# Designing a minibinder for a GCN5-related N-acetyltransferase

The target is a GCN5-related N-acetyltransferase from Nitratireductor.

Target sequence: MASDGRTTIFSEGGIEVSLAGINDANAVLAMQDLLFPGDPNSLTEGNFSEAIASEAATVLVARQDGETVGFCLLRDRGLRPWTGVDLIGVGPAAQGQGIGRILLQAACSQARRPVIRLFVRPDNERAQALYTGMGFRQTGSRKGNYDDGADAIIMMKWLGPRSFRRNRDNRA

Starting binder: DVFSFLLFLKVMSLSESQLKKIYEEFKEKDKTEEGRNLLEVYEESSGGSSLADLRMFVFVFAHFKANGFDDDDD

In silico complex, binder last:
Amino acid sequence: MASDGRTTIFSEGGIEVSLAGINDANAVLAMQDLLFPGDPNSLTEGNFSEAIASEAATVLVARQDGETVGFCLLRDRGLRPWTGVDLIGVGPAAQGQGIGRILLQAACSQARRPVIRLFVRPDNERAQALYTGMGFRQTGSRKGNYDDGADAIIMMKWLGPRSFRRNRDNRA
Amino acid sequence: DVFSFLLFLKVMSLSESQLKKIYEEFKEKDKTEEGRNLLEVYEESSGGSSLADLRMFVFVFAHFKANGFDDDDD
Repeated sequence: MASDGRTTIFSEGGIEVSLAGINDANAVLAMQDLLFPGDPNSLTEGNFSEAIASEAATVLVARQDGETVGFCLLRDRGLRPWTGVDLIGVGPAAQGQGIGRILLQAACSQARRPVIRLFVRPDNERAQALYTGMGFRQTGSRKGNYDDGADAIIMMKWLGPRSFRRNRDNRA
Repeated sequence: DVFSFLLFLKVMSLSESQLKKIYEEFKEKDKTEEGRNLLEVYEESSGGSSLADLRMFVFVFAHFKANGFDDDDD
């Protein structure tokens, strides 16, 4: 049964990932503000609706028992050959259940470019280990990326040409 | 932009033998850690890679060589 009209992209172990709808705005924005305060990639109440409707953006929501437990924001920019993971996060109470892996698996399936790219702090060894285990490798760094002056590690995974992927918009 | 479009058109015109030659040149001549790591990412994921995968990878690698691996979207 489609309890709220969402189409599930991926489901594993009681965790369900779908594209965000307008009714997800409050939960996503609240989690975003909790996990990524002041992040320039952050969505706002003013642009959330545009982001979920945009062909250049993908907002994913992970739910457990109907409750939002994580989210991911993907963006394609211009003609660049990569999709960026601008934000990916799991609520603190839900951590340790593999939700980050499930979200990133869904993100890889939804990315429209042959490469998926993310940034991670050097001191976030848990996230780095997760990404490496999923086939990401460090391909560079960006000096002074964060407000505290920390560099970002740039990690990428090859997805290849995106033919034969089911288009999520065909169900609307 | 014009550069990305022209690069794409050039890569789409290359034969399989030209693509393979360019790919081997990337492996032999690119001594940067970033370049080698991108090659590794491709090679680890492409156990049954097609000509389409190779062509797309040549485009992607050439893009990052020209624009840098920290390719800014600002």

Every structure and binding outcome here is a computer prediction, not a measurement.

## Helix 3 and the target's strands

The first trial swaps the binder's E34, which rests against target T139 in the starting design, our first parent. Is the predicted effect of E34K on affinity positive, negative, or null? Negative. The lysine meets target G140 instead. In the binder's tail, F69 leaves target T139, while D70 and D72 lose backbone hydrogen bonds to target R142 and R80. Added positive charge may suit this arginine-rich surface poorly.

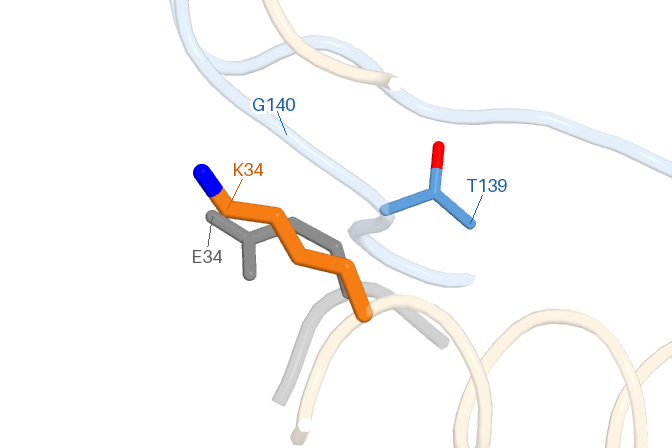
E34K beside target T139 and G140, with the old side chain in gray, the new one in orange and target residues in blue. Each close-up shows one of several predicted models, with close polar atoms joined by dashes; only those that persist from model to model count as bonds in the text.

Further along helix 3, S45 lies against target W158. Does S45G give a better, worse, or equivalent predicted binder? A better one, and it becomes the parent. Glycine only grazes W158, but the binder's D53 gains a hydrogen bond to that tryptophan. Removing the serine side chain may let the ring settle among its other partners.

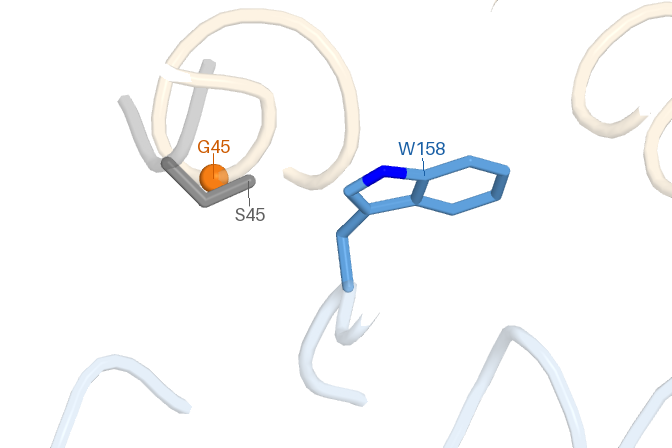
S45G with target W158.

## Helix 4 and the surrounding contacts

H63, in binder helix 4, touches target P81. Relative to the parent, is H63L modelled as tighter or looser? Much looser. Leucine still reaches P81, but the binder's F59 no longer does, and its F5 and D53 lose target L79 and P161. The flat, polar histidine ring probably fits this loop in a way that a branched hydrocarbon cannot.

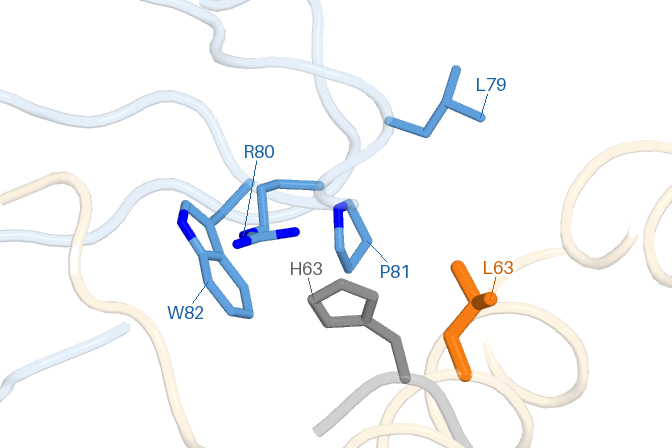
H63L with target L79, R80, P81 and W82.

In the parent, F5 leans on target L79, E34 touches target T139, and E40 has no steady partner. Is F5R+E34D+E40L predicted to be a stronger binder? No, weaker. The binder adopts a different pose, in which R5 and D34 have no lasting contacts and L40 just brushes T139. We cannot tell which swap causes the move.

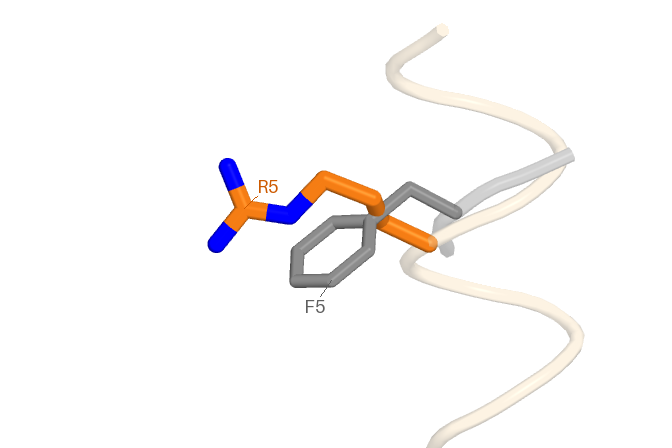
F5R, with the old binder laid onto the new pose and no target residue close enough to draw.

Now take E40L+V60T+D71S. V60 sits among target P81, P114, V115 and W158. D71, in the tail, makes a salt bridge with target R80, a hydrogen bond to W82 and a backbone hydrogen bond to R117, while E40 remains free. Would these swaps improve predicted binding? Probably, yes, and all three carry forward.

Threonine, similar in shape to valine, keeps target P81 and W158, S71 keeps only the backbone bond, and L40 finds no steady partner. The binder's H63 gains target R80, while D53 loses P161. These mostly reduced contacts do not explain the gain, and no single swap can take the credit.

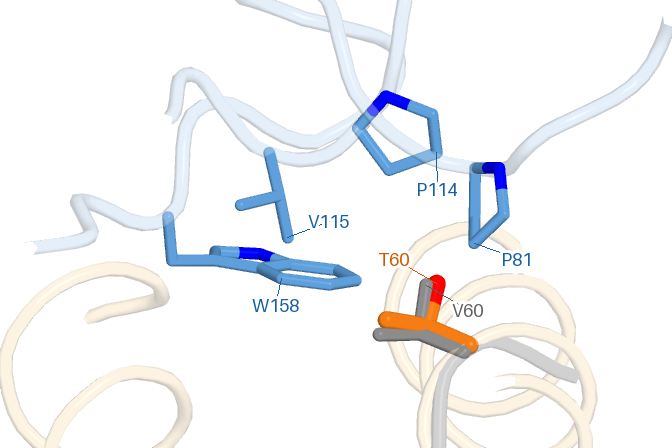
V60T with target P81, P114, V115 and W158.

## The chain ends and the surface around target W158

The binder's first residue, D1, skims target L79 and R80. Is the computed effect of D1S positive, negative, or null? Null, or nearly so, and the parent stays. Serine makes no steady contact, which suggests that the aspartate's glancing touch contributes little.

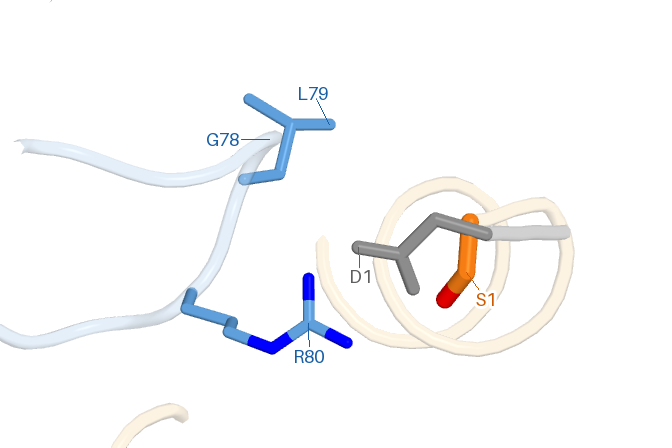
D1S with target G78, L79 and R80.

Binder Y42 lies against target W158, D72 forms a salt bridge with target R142, and D74 grazes target R77. Is Y42I+D72F+D74E a better, worse, or equivalent binder in the prediction? Far worse. The variant cannot be placed reliably, so we have no new contacts to read. Losing the aromatic ring at 42 or the charge at 72 could each be responsible.

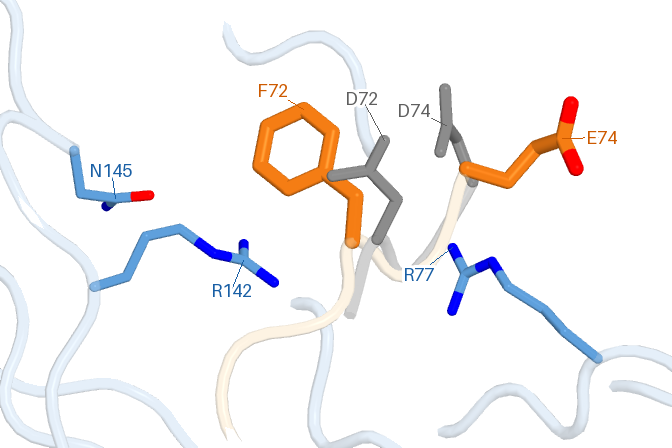
D72F+D74E with target R77, R142 and N145.

The next trial changes only Y42, the tyrosine against target W158. Is Y42K expected to bind more tightly or more loosely than the parent? Much more loosely. Lysine still touches W158, and the binder even gains contact between D53 and W158 and a salt bridge from D73 to target R80, though V41 loses target M156. Touching the tryptophan is apparently not enough: a flexible, charged chain seems a poor substitute for a broad ring.

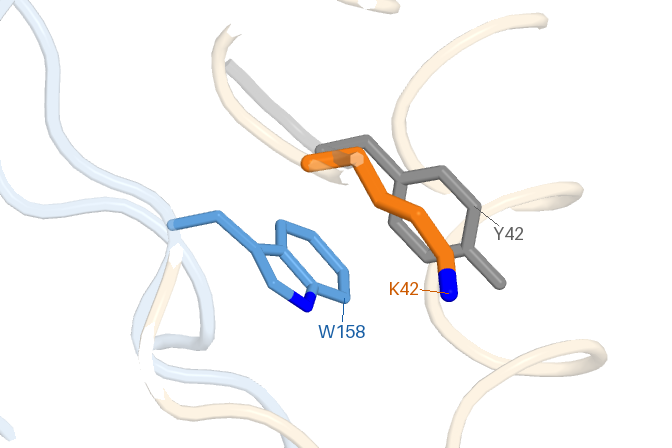
Y42K with target W158.

Binder S4 contacts target L79, S46 brushes target W158, and F64 nestles against target W82 and M156. Is S4R+S46M+F64Y a stronger predicted binder? No, far weaker. Methionine does reach W158, but R4 and Y64 hold no steady contacts, and the binder's H63 and S71 lose target R80 and R117. A hydroxyl may be unwelcome in the nonpolar site around 64, although the other swaps could share the blame.

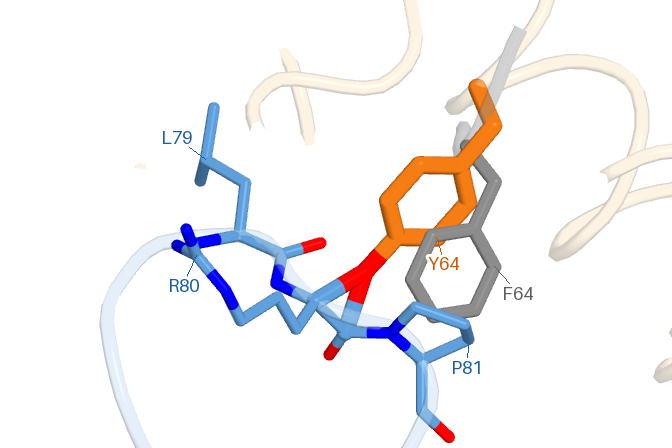
F64Y with target L79, R80 and P81, the old binder laid onto the new pose.

## The central helices and the acidic tail

F57 is another binder ring against target W158. In the tail, D72 pairs with target R142, and D73 has no steady partner. Would F57D+D72Q+D73F improve predicted binding? Probably not; it looks far worse. No dependable binding arrangement emerges. Putting an acid in place of a hydrophobic contact while neutralizing the salt-bridging aspartate gives two plausible causes.

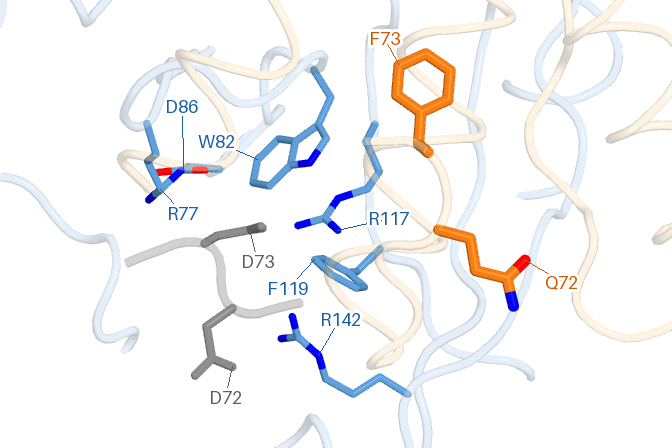
D73F+D72Q with target R77, W82, D86, R117, F119 and R142, the variant laid onto the earlier design's pose.

Binder V41 is surrounded by target R137, M156, K157 and W158. F69 makes a backbone hydrogen bond to target R117, and D73 is unengaged. Is the modelled effect of V41Y+F69Y+D73E on affinity positive, negative, or null? Strongly negative. Where this variant would sit is uncertain. The tail swaps are chemically modest, so crowding by a tyrosine in the valine's place is a reasonable suspicion, though it is not isolated here.

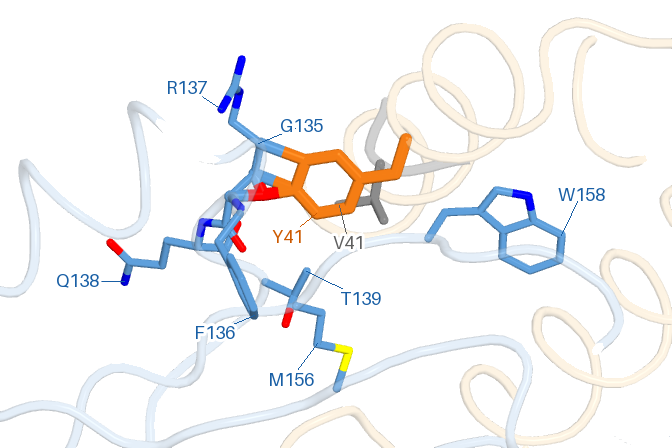
V41Y with target G135, F136, R137, Q138, T139, M156 and W158.

Consider E34K+L54K+M56L. E34 touches target T139, L54 has no regular partner, and M56 spans target P114, W158 and P161. Is the predicted binder better, worse, or equivalent? Far worse. L56 keeps the methionine's partners, K54 stays free, and K34 again shifts to target G140. Elsewhere, binder V41 loses target M156, and D53 and S71 lose their hydrogen bonds to target W158 and R117. E34K was unfavorable alone on an earlier parent, so it probably contributes.

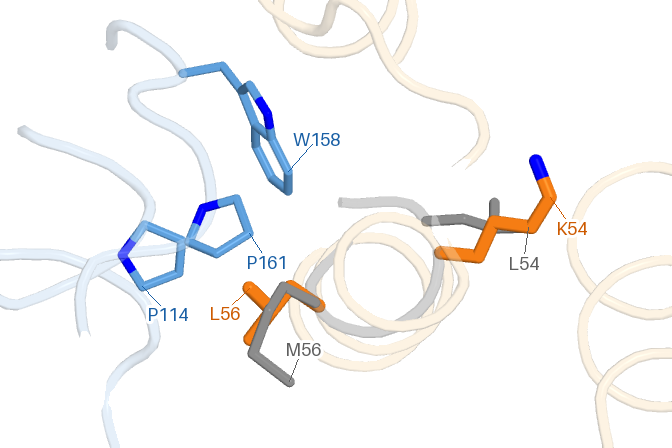
M56L+L54K with target P114, W158 and P161.

In the parent, Y42 touches target W158, D53 hydrogen-bonds to that same residue, and E44 forms a salt bridge with target R137. Is Y42F+E44K+D53E computed to be tighter or looser? Looser. Phenylalanine preserves the ring contact, but K44 only grazes R137, and E53 lies against target P161 without the hydrogen bond. The lost polar interactions are a likely cause, particularly as the lysine brings like charges together, but the missing tyrosine hydroxyl may also matter.

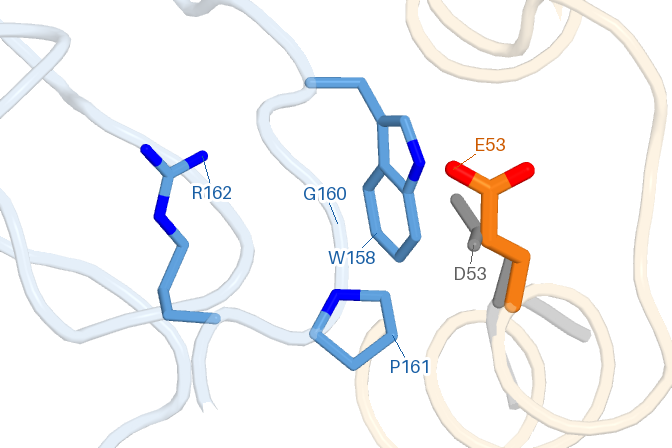
D53E with target W158, G160, P161 and R162.

What about E34K+Y42N+D73V, where E34 contacts target T139, Y42 contacts target W158, and D73 has no steady contact? Is this predicted to bind more strongly than the parent? No, far more weakly. Its position on the target is unresolved. The result fits the earlier single swaps at 34 and 42, and tells us little about D73V itself.

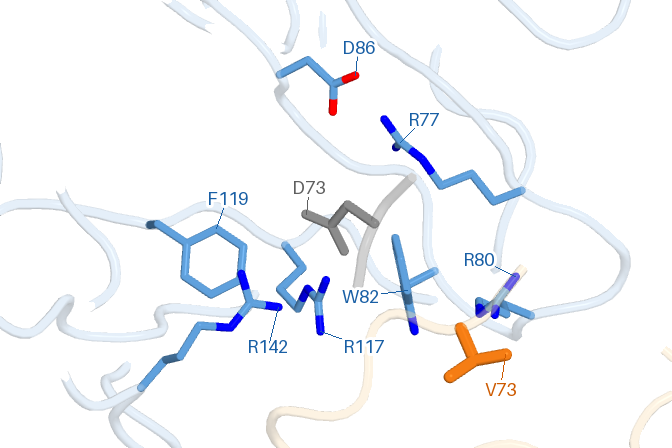
D73V with target R77, R80, W82, D86, R117, F119 and R142, the variant laid onto the earlier design's pose.

## Helix 1 and the target's loops

Binder S4 rests on target L79, Y42 on W158, and F64 on W82 and M156. Would S4Y+Y42V+F64Y make a better predicted binder? Probably not; it looks far worse. Again, no trustworthy placement is found. Valine removes the ring at 42, and F64Y appears in another poor variant, but neither effect can be separated from the larger side chain at 4.

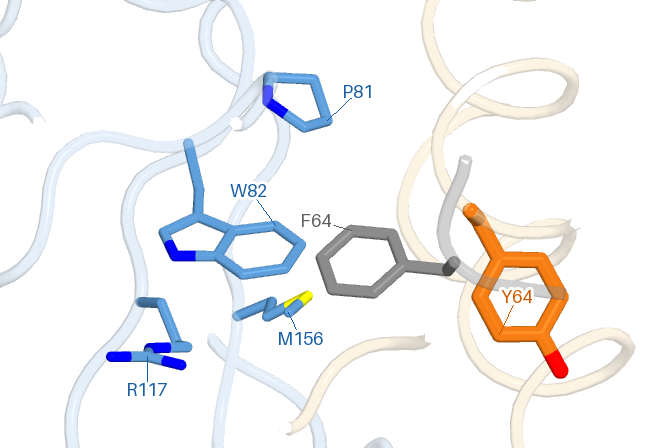
F64Y with target P81, W82, R117 and M156.

At the binder's N-terminus, D1 skims target L79 and R80, while S4 and F5 both lie against L79. Is the predicted effect of D1S+S4A+F5R positive, negative, or null? Positive, and this becomes the parent. S1 is free, A4 lightly touches L79, and R5 keeps contact with it, presumably through its hydrocarbon stem. Binder F8 and F59 gain target F164, and D53 regains target P161.

A small adjustment of helix 1 may allow this added aromatic packing. D1S alone made little difference, which points toward the other swaps or the combination. F5R also appeared in a weaker predicted binder earlier, so a swap cannot be judged apart from its company.

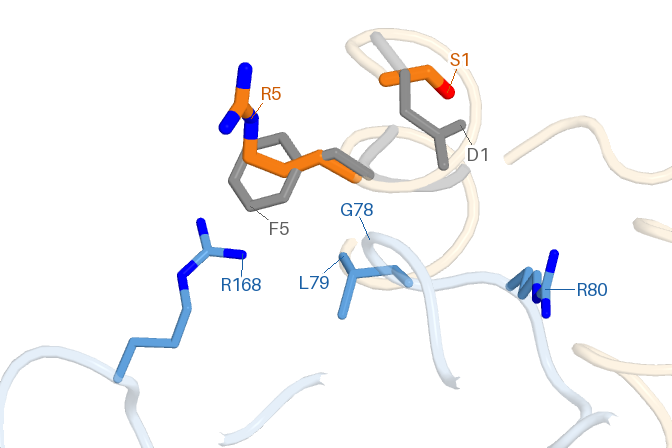
F5R+D1S with target G78, L79, R80 and R168.

In this parent, D72 forms salt bridges with target R117 and R142 and a backbone hydrogen bond to target R80. Is D72Y modelled as a better, worse, or equivalent binder? Far worse. Tyrosine lies against R142 but retains none of those bonds. Binder F8 gains target L79 and S71 gains a backbone hydrogen bond to R142, while R5, H63 and D74 lose target L79, R80 and G78, respectively. The negative charge probably anchors the tail, consistent with the poor variants containing D72F and D72Q.

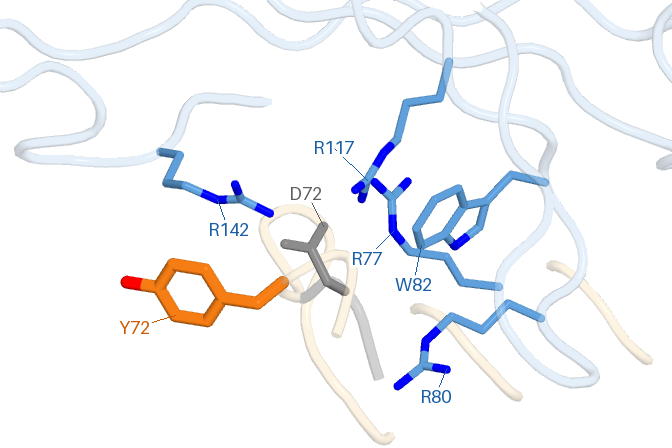
D72Y with target R77, R80, W82, R117 and R142.

## What this target wants from a binder

The best design carries D1S+S4A+F5R+E40L+S45G+V60T+D71S. It is predicted to bind far better than the start, with a confidently modelled interface.

Final binder: SVFARLLFLKVMSLSESQLKKIYEEFKEKDKTEEGRNLLLVYEEGSGGSSLADLRMFVFTFAHFKANGFDSDDD

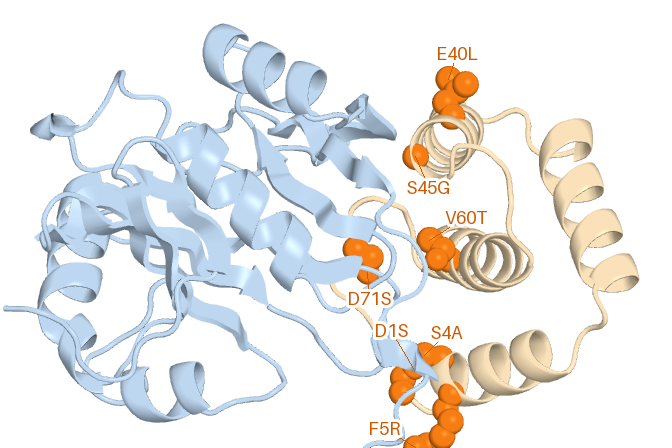
The final complex, with the target in pale blue, the binder in pale orange and side chains that differ from the start as orange spheres.

The predictions favor a largely hydrophobic surface around target W158, built from binder V41, Y42, M56, F57 and T60, with D53 supplying a hydrogen bond. Single swaps support tyrosine over lysine at 42 and glycine over serine at 45. Beside this patch, they support histidine over leucine at 63, against the target loop around P81. The best design also places F64 against target W82 and M156, and F8 and F59 against target F164.

At the edges, the predictions favor acids facing target arginines: binder D72 for R117 and R142 and, less certainly, E44 for R137. Binder N37 and the tail's backbone add hydrogen bonds. Not every acid is needed, since the best design does without those at 1, 40 and 71.

The clearest things to avoid are lysine at binder position 34 or 42, leucine at 63, and loss of the charge at 72. Bulky residues at 4 or 41, an acid at 57 and tyrosine at 64 also look unfavorable in the predictions, but they appear only alongside other swaps.